Changing a minibinder against a Roadblock/LC7 domain protein

The surface this binder covers is mostly helical, with exposed hydrophobic side chains set among arginines and aspartates. It belongs to a Roadblock/LC7 domain-containing protein from Nitrososphaerota, and is built from stretches near the two ends of that chain. The binder is a helical miniprotein of 77 residues.

Target sequence: MTNEVSEYQIYDIRCRDALEEDGVRFAGILDETGKVIAGGFKSGITKLEKDEEKFKKFMDRVIDISLRREHDDTLGKLNYISCRRDKIVLLSFPFPITRHVLLISAEPIVNTERLADRILRIFGDSYLFSEWDMKNR

Starting binder: MTVEEFLGTFPQDTEQARELVRLAREYYEIKKKPISKRSFFATAQLMRQKFEAAVAQGLGAAFAEIIRAHNEILRAQ

Co-folded model of the target and the binder:
């Protein structure tokens, strides 16, 4: 009873694991509307973009492009998209079954490909139970 | 708490229950770097919950096969 675990709790804990990676500022899972459903900023870190409207519009675009699946049959699944700016590195990872996106922000000093590989290894099995539930709904 | 102490709390009174523990241990060995022990405990607890529900429906072997196949995919990465 008190020991039951949900996929949401697993996602939140995995976000905490991601925040332990060097240079990570934010690790959160967003639904398709841009709502953060798990994770968040590392303690003591605040987002660089303070204008909430500009931030929301940016997040909507990141989510839209991350959830595009029209080329999966030809090019394989989309593993991540990266954006390197002078002050921040952003990584976006679509979940294969749900319409959720894992968003990672990091200091610009990070090696983007190495960080992306580490993040994929942390979250690579997040769809396991969704597959079972779908198959045996 | 160690991983073995944690897994020792799982039922092991049937071959299917013992198989789940073996699969969970294998999963930990694949994932222990990069996930924390806390991540493993939560994941393994959810495996157990779903396994017990599956066994109640006569689907324990099918659930175990999903975990085994998933571990094979993870090991290849």
């Amino acid at each position: 009873m008190t020991n039951e675990v949900s996929e949401y709790q697993i996602y939140d804990i995995r976000c905490r694991d991601a925040l332990e990676e060097d240079g990570v500022r934010f690790a959160g899972i967003l639904d398709e509307t841009g709502k953060v459903i798990a994770g968040g900023f590392k303690s003591g870190i605040t987002k660089l973009e303070k204008d909430e409207e500009k931030f929301k519009k940016f997040m909507d675009r990141v989510i839209d492009i991350s959830l595009r699946r029209e080329h999966d049959d030809t090019l394989g699944k989309l593993n991540y998209i990266s954006c390197r700016r002078d002050k921040i590195v952003l990584l976006s990872f679509p979940f294969p079954i749900t319409r959720h996106v894992l968003l990672i922000s990091a200091e610009p000093i990070v090696n983007t490909e190495r960080l992306a590989d580490r993040i994929l290894r942390i979250f690579g099995d997040s769809y396991l139970f969704s597959e079972w539930d779908m198959k045996n709904r | 708490m160690t991983v073995e102490e944690f897994l020792g709390t799982f039922p092991q009174d049937t071959e299917q229950a013992r198989e789940l523990v073996r699969l969970a241990r294998e999963y930990y060995e694949i994932k222990k770097k990069p996930i924390s022990k806390r991540s493993f405990f939560a994941t393994a607890q959810l495996m157990r919950q779903k396994f017990e529900a599956a066994v109640a429906q006569g689907l324990g072997a099918a659930f175990a096969e999903i975990i085994r196949a998933h571990n094979e995919i993870l090991r290849a990465q």

Every structure and every shift in binding described here is computed, and none is measured. Each mutant is made from the best design so far, the incumbent, and compared with it.

What T43V does to predicted binding is weaken it severely. The binder's Thr43, in helix 3, hydrogen-bonds to target Arg14 and rests against Phe129. Valine is about the same size but has no hydroxyl, and the mutant cannot be placed reliably on the target, which suggests that the hydrogen bond matters.

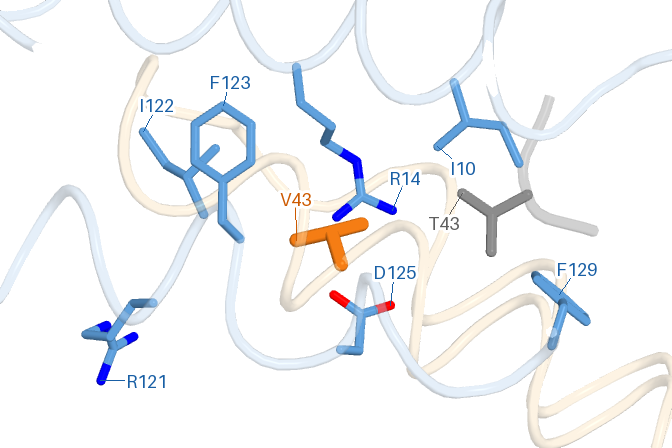
T43V laid onto the earlier pose near target Arg14 and Phe129, with the old side chain gray, the new one orange and target residues blue. Throughout, dashed lines are the polar contacts of just the one model drawn; the description keeps to bonds found in a majority of the models.

The A42G+L46F mutant's predicted affinity sinks far below the incumbent's. In helix 3, Leu46 nestles among target Val5, Glu7, Ile10 and Phe129, while Ala42 only grazes the surface. No trustworthy complex emerges. Phenylalanine may fit poorly or glycine may destabilize the helix, but the two effects cannot be separated.

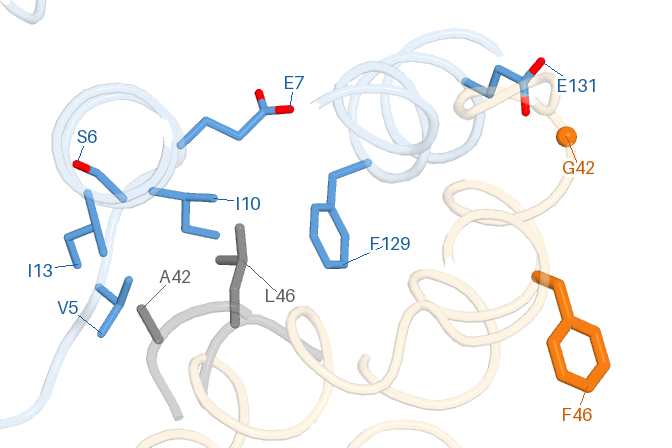
A42G+L46F laid onto the earlier pose, beside target Val5, Ile10, Ile13 and Phe129.

Taken alone, K33D is expected to bind far less tightly than the incumbent. The binder's Lys33 sits in a loop with no steady partner on the target, and the mutant has no dependable pose, so contacts do not explain the loss.

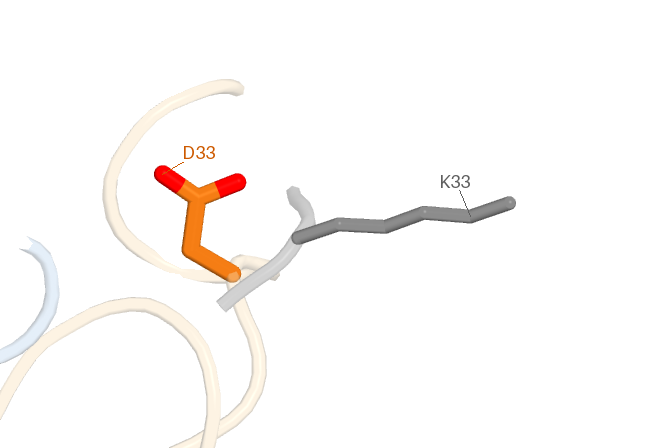
K33D laid onto the earlier pose, with no target residue near enough to draw.

With L59F, the binder's modelled hold loosens sharply. Leu59, in helix 4, lies against target Trp132. An aromatic ring might seem a natural partner for tryptophan, yet the binding mode becomes uncertain, perhaps because this spot cannot take a rigid, bulky group.

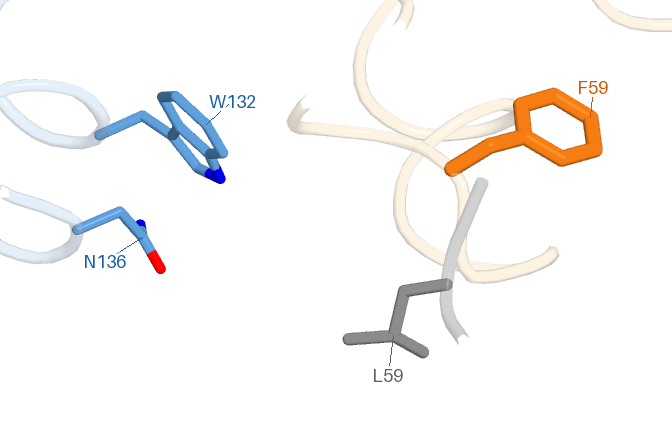
L59F beside target Trp132 and Asn136.

What L59K+I66F does to predicted binding is strengthen it. Both original helix 4 residues lean on target Trp132. Afterward, Lys59 only brushes Trp132 and Asn136, whereas Phe66 spreads across Leu128, Glu131 and Trp132. The ring's broader coverage is a plausible source of the gain, although neither change is tested alone. This mutant becomes the incumbent.

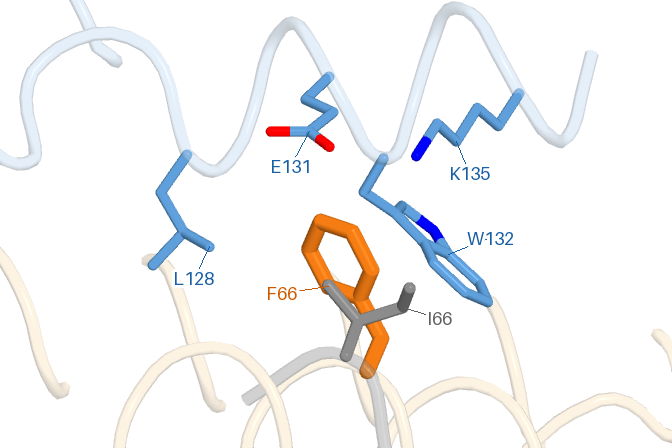
I66F among target Leu128, Glu131 and Trp132.

The A42M mutant's computed affinity stays about level with the incumbent's. Methionine reaches from helix 3 to target Val5, Gln9, Ile10 and Ile13, a patch that alanine hardly meets, and binder Gln49 gains packing against Val5. The added contact brings no clear benefit, possibly because ordering a flexible side chain has a cost. Ala42 stays.

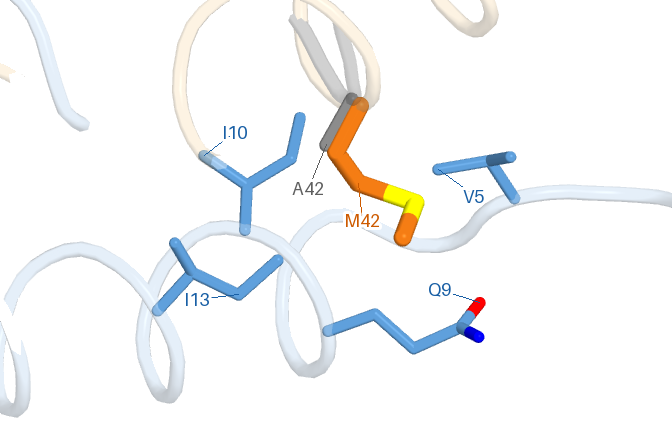
A42M next to target Val5, Gln9, Ile10 and Ile13.

By itself, L46R is predicted to bind about as tightly as the incumbent. Arginine keeps leucine's contacts with target Ile10 and Phe129, and trades packing against Val5 and Glu7 for a hydrogen bond to the Val5 backbone. Its long hydrocarbon stem probably stands in for leucine. The change is not kept.

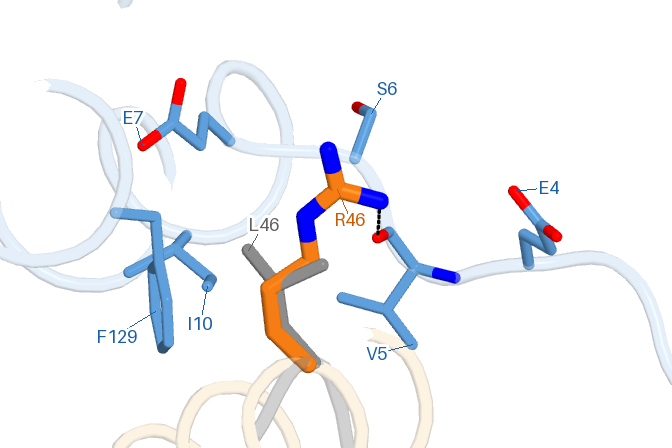
L46R with target Val5, Glu7, Ile10 and Phe129.

With Y27D+S39Q, the predicted grip on the target loosens. Tyr27, in binder helix 2, hydrogen-bonds to target Arg14 and Asp125, while aspartate loses both bonds and puts a negative charge near Asp125. In helix 3, Ser39 hydrogen-bonds to Arg14, while glutamine lies against Ile13 and Arg14 and bonds to the Ile122 backbone. Binder Lys31 and Ile35 also lose contacts, though Pro34 gains one. Charge repulsion and the lost bonds to Arg14 are likely culprits, and either change could contribute.

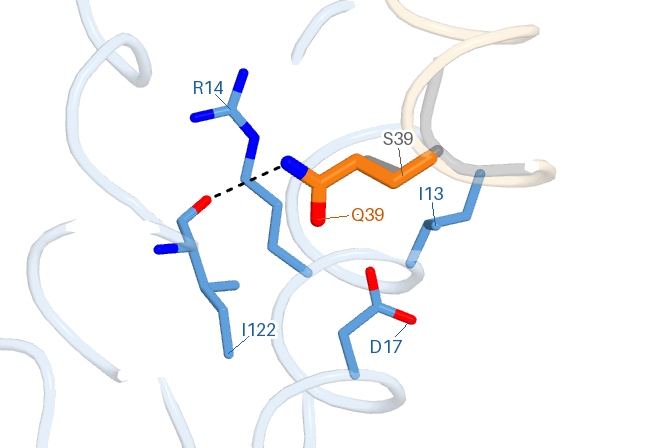
S39Q amid target Ile13, Arg14, Asp17 and Ile122.

What K31D does to modelled binding is leave it much as it is. Lys31, in helix 2, forms a salt bridge with target Asp125 and a hydrogen bond to the Arg121 backbone, but also sits near the positive Arg14. Aspartate makes no lasting contact, and binder Pro34 picks up target Arg118. Lost attraction and relieved repulsion may roughly cancel. The incumbent keeps its lysine.

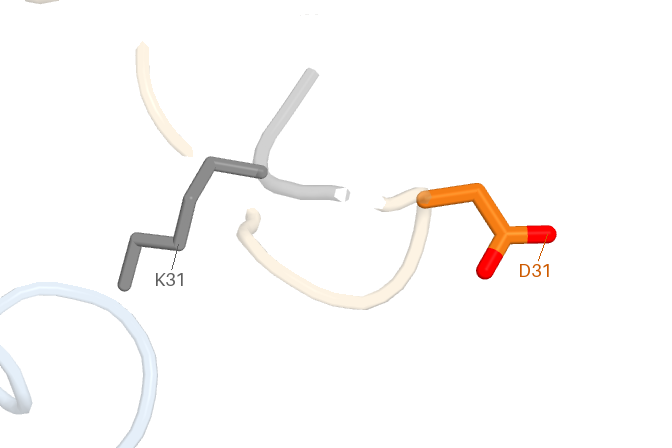
K31D with the old binder laid onto the new pose and no target residue close enough to draw.

The P34Y mutant's predicted affinity rises above the incumbent's. In the loop before helix 3, proline touches target Arg121 and Ile122. Tyrosine instead lies against Arg118 and Arg121 and hydrogen-bonds to Arg121, while the backbone of binder Lys33 gains a bond to Arg118. Tyrosine probably suits these arginines because it offers both a flat face and a polar group. The change joins L59K+I66F in the new incumbent.

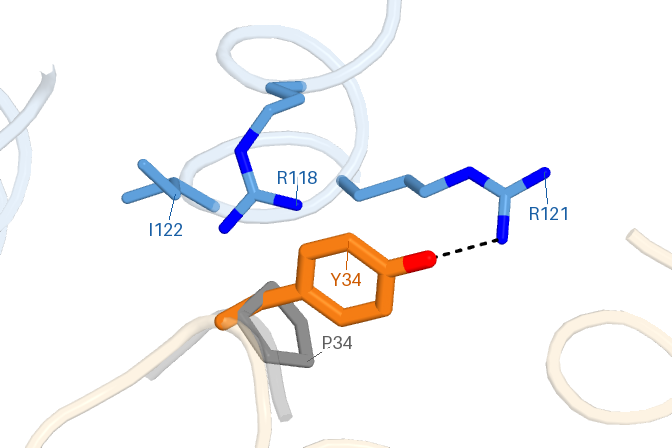
P34Y beside target Arg118, Arg121 and Ile122.

As a pair, A42N+Q45R is expected to bind less tightly than the incumbent. In helix 3, Asn42 meets target Ile13 more fully than alanine does, and Arg45 keeps glutamine's contact with Val5. The contacts offer no clear explanation, though polar and charged groups may be unwelcome beside this hydrophobic patch.

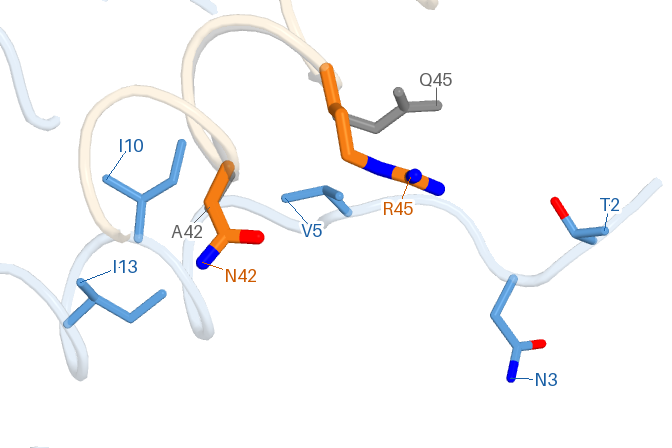
A42N+Q45R near target Val5, Ile10 and Ile13.

With K59P, the computed hold weakens drastically. The binder's Lys59 only skims target Trp132 and Asn136, so there is little direct contact to lose, yet the mutant finds no convincing pose. Proline lacks the backbone NH that a helix uses for hydrogen bonding, and it may distort helix 4.

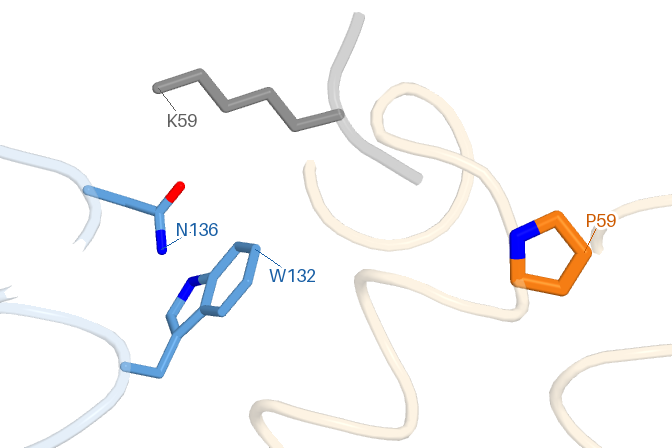
K59P laid onto the earlier pose, near target Trp132 and Asn136.

R38K+A42L leaves predicted binding essentially as it is. In helix 3, Lys38 keeps arginine's contact with target Ile13 and avoids its close approach to the positive Arg16. Leu42 reaches Val5 and Ile13 more fully than alanine, and binder Ser39 also meets Ile13. As with methionine, filling the space at position 42 yields no evident gain, and neither change is kept.

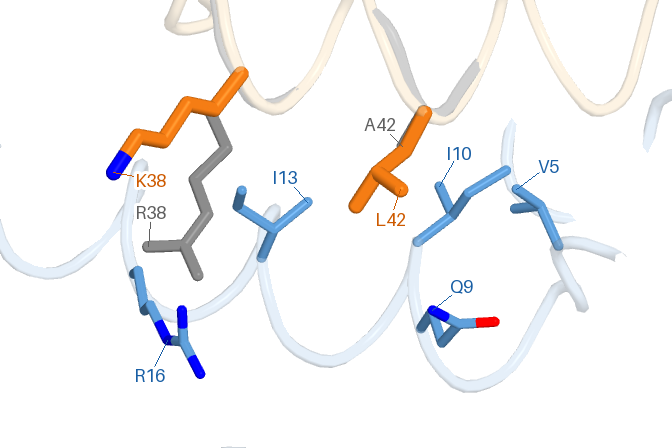
R38K+A42L alongside target Val5, Ile13 and Arg16.

The K33G+S36R mutant's modelled affinity falls far below the incumbent's. In the binder's loop, Ser36 hydrogen-bonds to target Asp17 through both backbone and side chain, and the Lys33 backbone bonds to Arg118. The mutant has no reliable placement. Arginine may be too long to copy serine's bonding despite its favorable charge, or glycine may slacken the loop. K33D also fares badly, so losing the lysine could matter in itself.

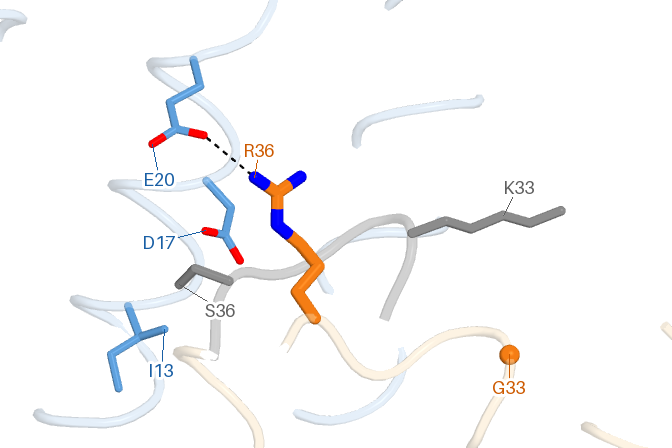
K33G+S36R with target Ile13, Asp17 and Glu20.

Taken alone, F63L is predicted to bind about as tightly as the incumbent. Leucine in helix 4 still meets target Trp132, as phenylalanine does, although binder Thr43 loses its contact with Phe129. An aromatic ring seems unnecessary here, but with nothing gained, Phe63 remains.

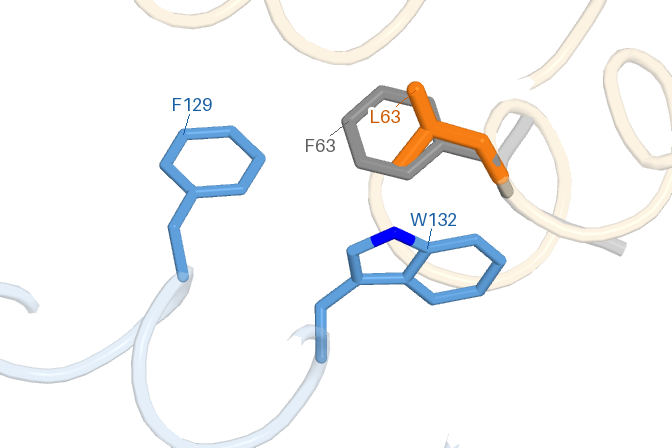
F63L next to target Phe129 and Trp132.

With M47L+F63L, the expected hold is practically unchanged. Leu47 takes over methionine's contact from helix 3 to target Phe129, Leu63 again meets Trp132, and binder Ile67 gains contact with Leu128. Both positions appear to tolerate a swap of hydrophobic side chains, and the incumbent stands.

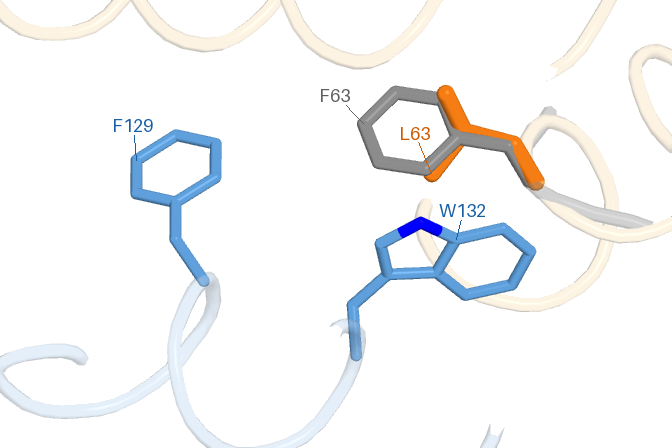
F63L in the double mutant, beside target Phe129 and Trp132.

What K59Y+A62L does to predicted binding is weaken it greatly. In helix 4, the small Ala62 sits directly against target Trp132, with Lys59 at the fringe. Enlarging both leaves no credible complex. Crowding around the tryptophan would fit the L59F result, though either change could be responsible.

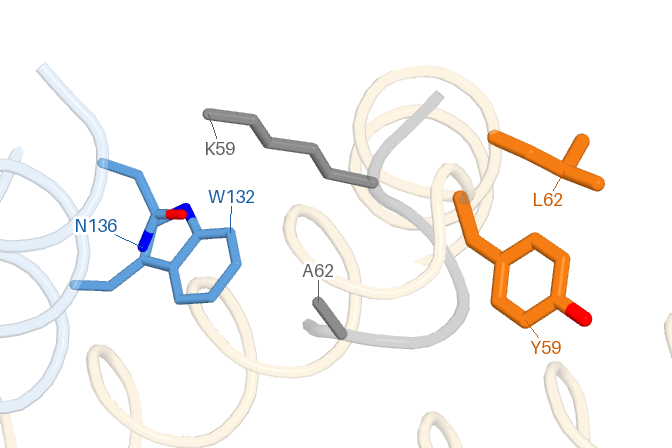
K59Y+A62L laid onto the earlier pose, by target Trp132 and Asn136.

The best design overall is P34Y+L59K+I66F. It is predicted to bind far better than the starting binder, and its interface is modelled with confidence.

Final binder: MTVEEFLGTFPQDTEQARELVRLAREYYEIKKKYISKRSFFATAQLMRQKFEAAVAQGKGAAFAEFIRAHNEILRAQ

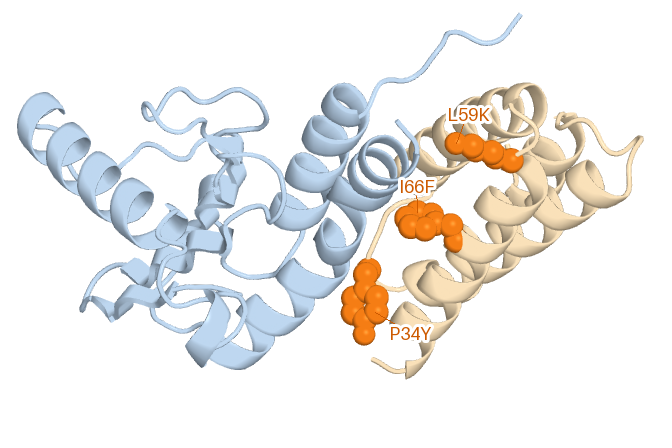
The whole final complex, with the target pale blue, the binder pale orange and the side chains that differ from the start as orange spheres.

On the target's charged surface, the predictions favor well-placed hydrogen-bonding side chains: binder Thr43 and Tyr27 toward target Arg14, Tyr27 also toward Asp125, small serines at binder positions 36 and 39 by Asp17, and a tyrosine at 34 against Arg118 and Arg121. The evidence is clearest for positions 34 and 43, where single changes isolate the effect.

On the hydrophobic surface, they favor binder Phe66 across target Leu128 and Trp132, together with a flexible lysine at 59 and a small residue at 62. Binder positions 47 and 63 suit nonpolar side chains, and 46 accepts leucine or arginine against target Ile10 and Phe129. Extra bulk at binder position 42 earns nothing, and the salt bridge from 31 appears dispensable. The predictions argue against aromatic residues or proline at 59, removing the hydroxyl at 43 and replacing Lys33, and, less certainly, against an acidic side chain at 27 facing target Asp125.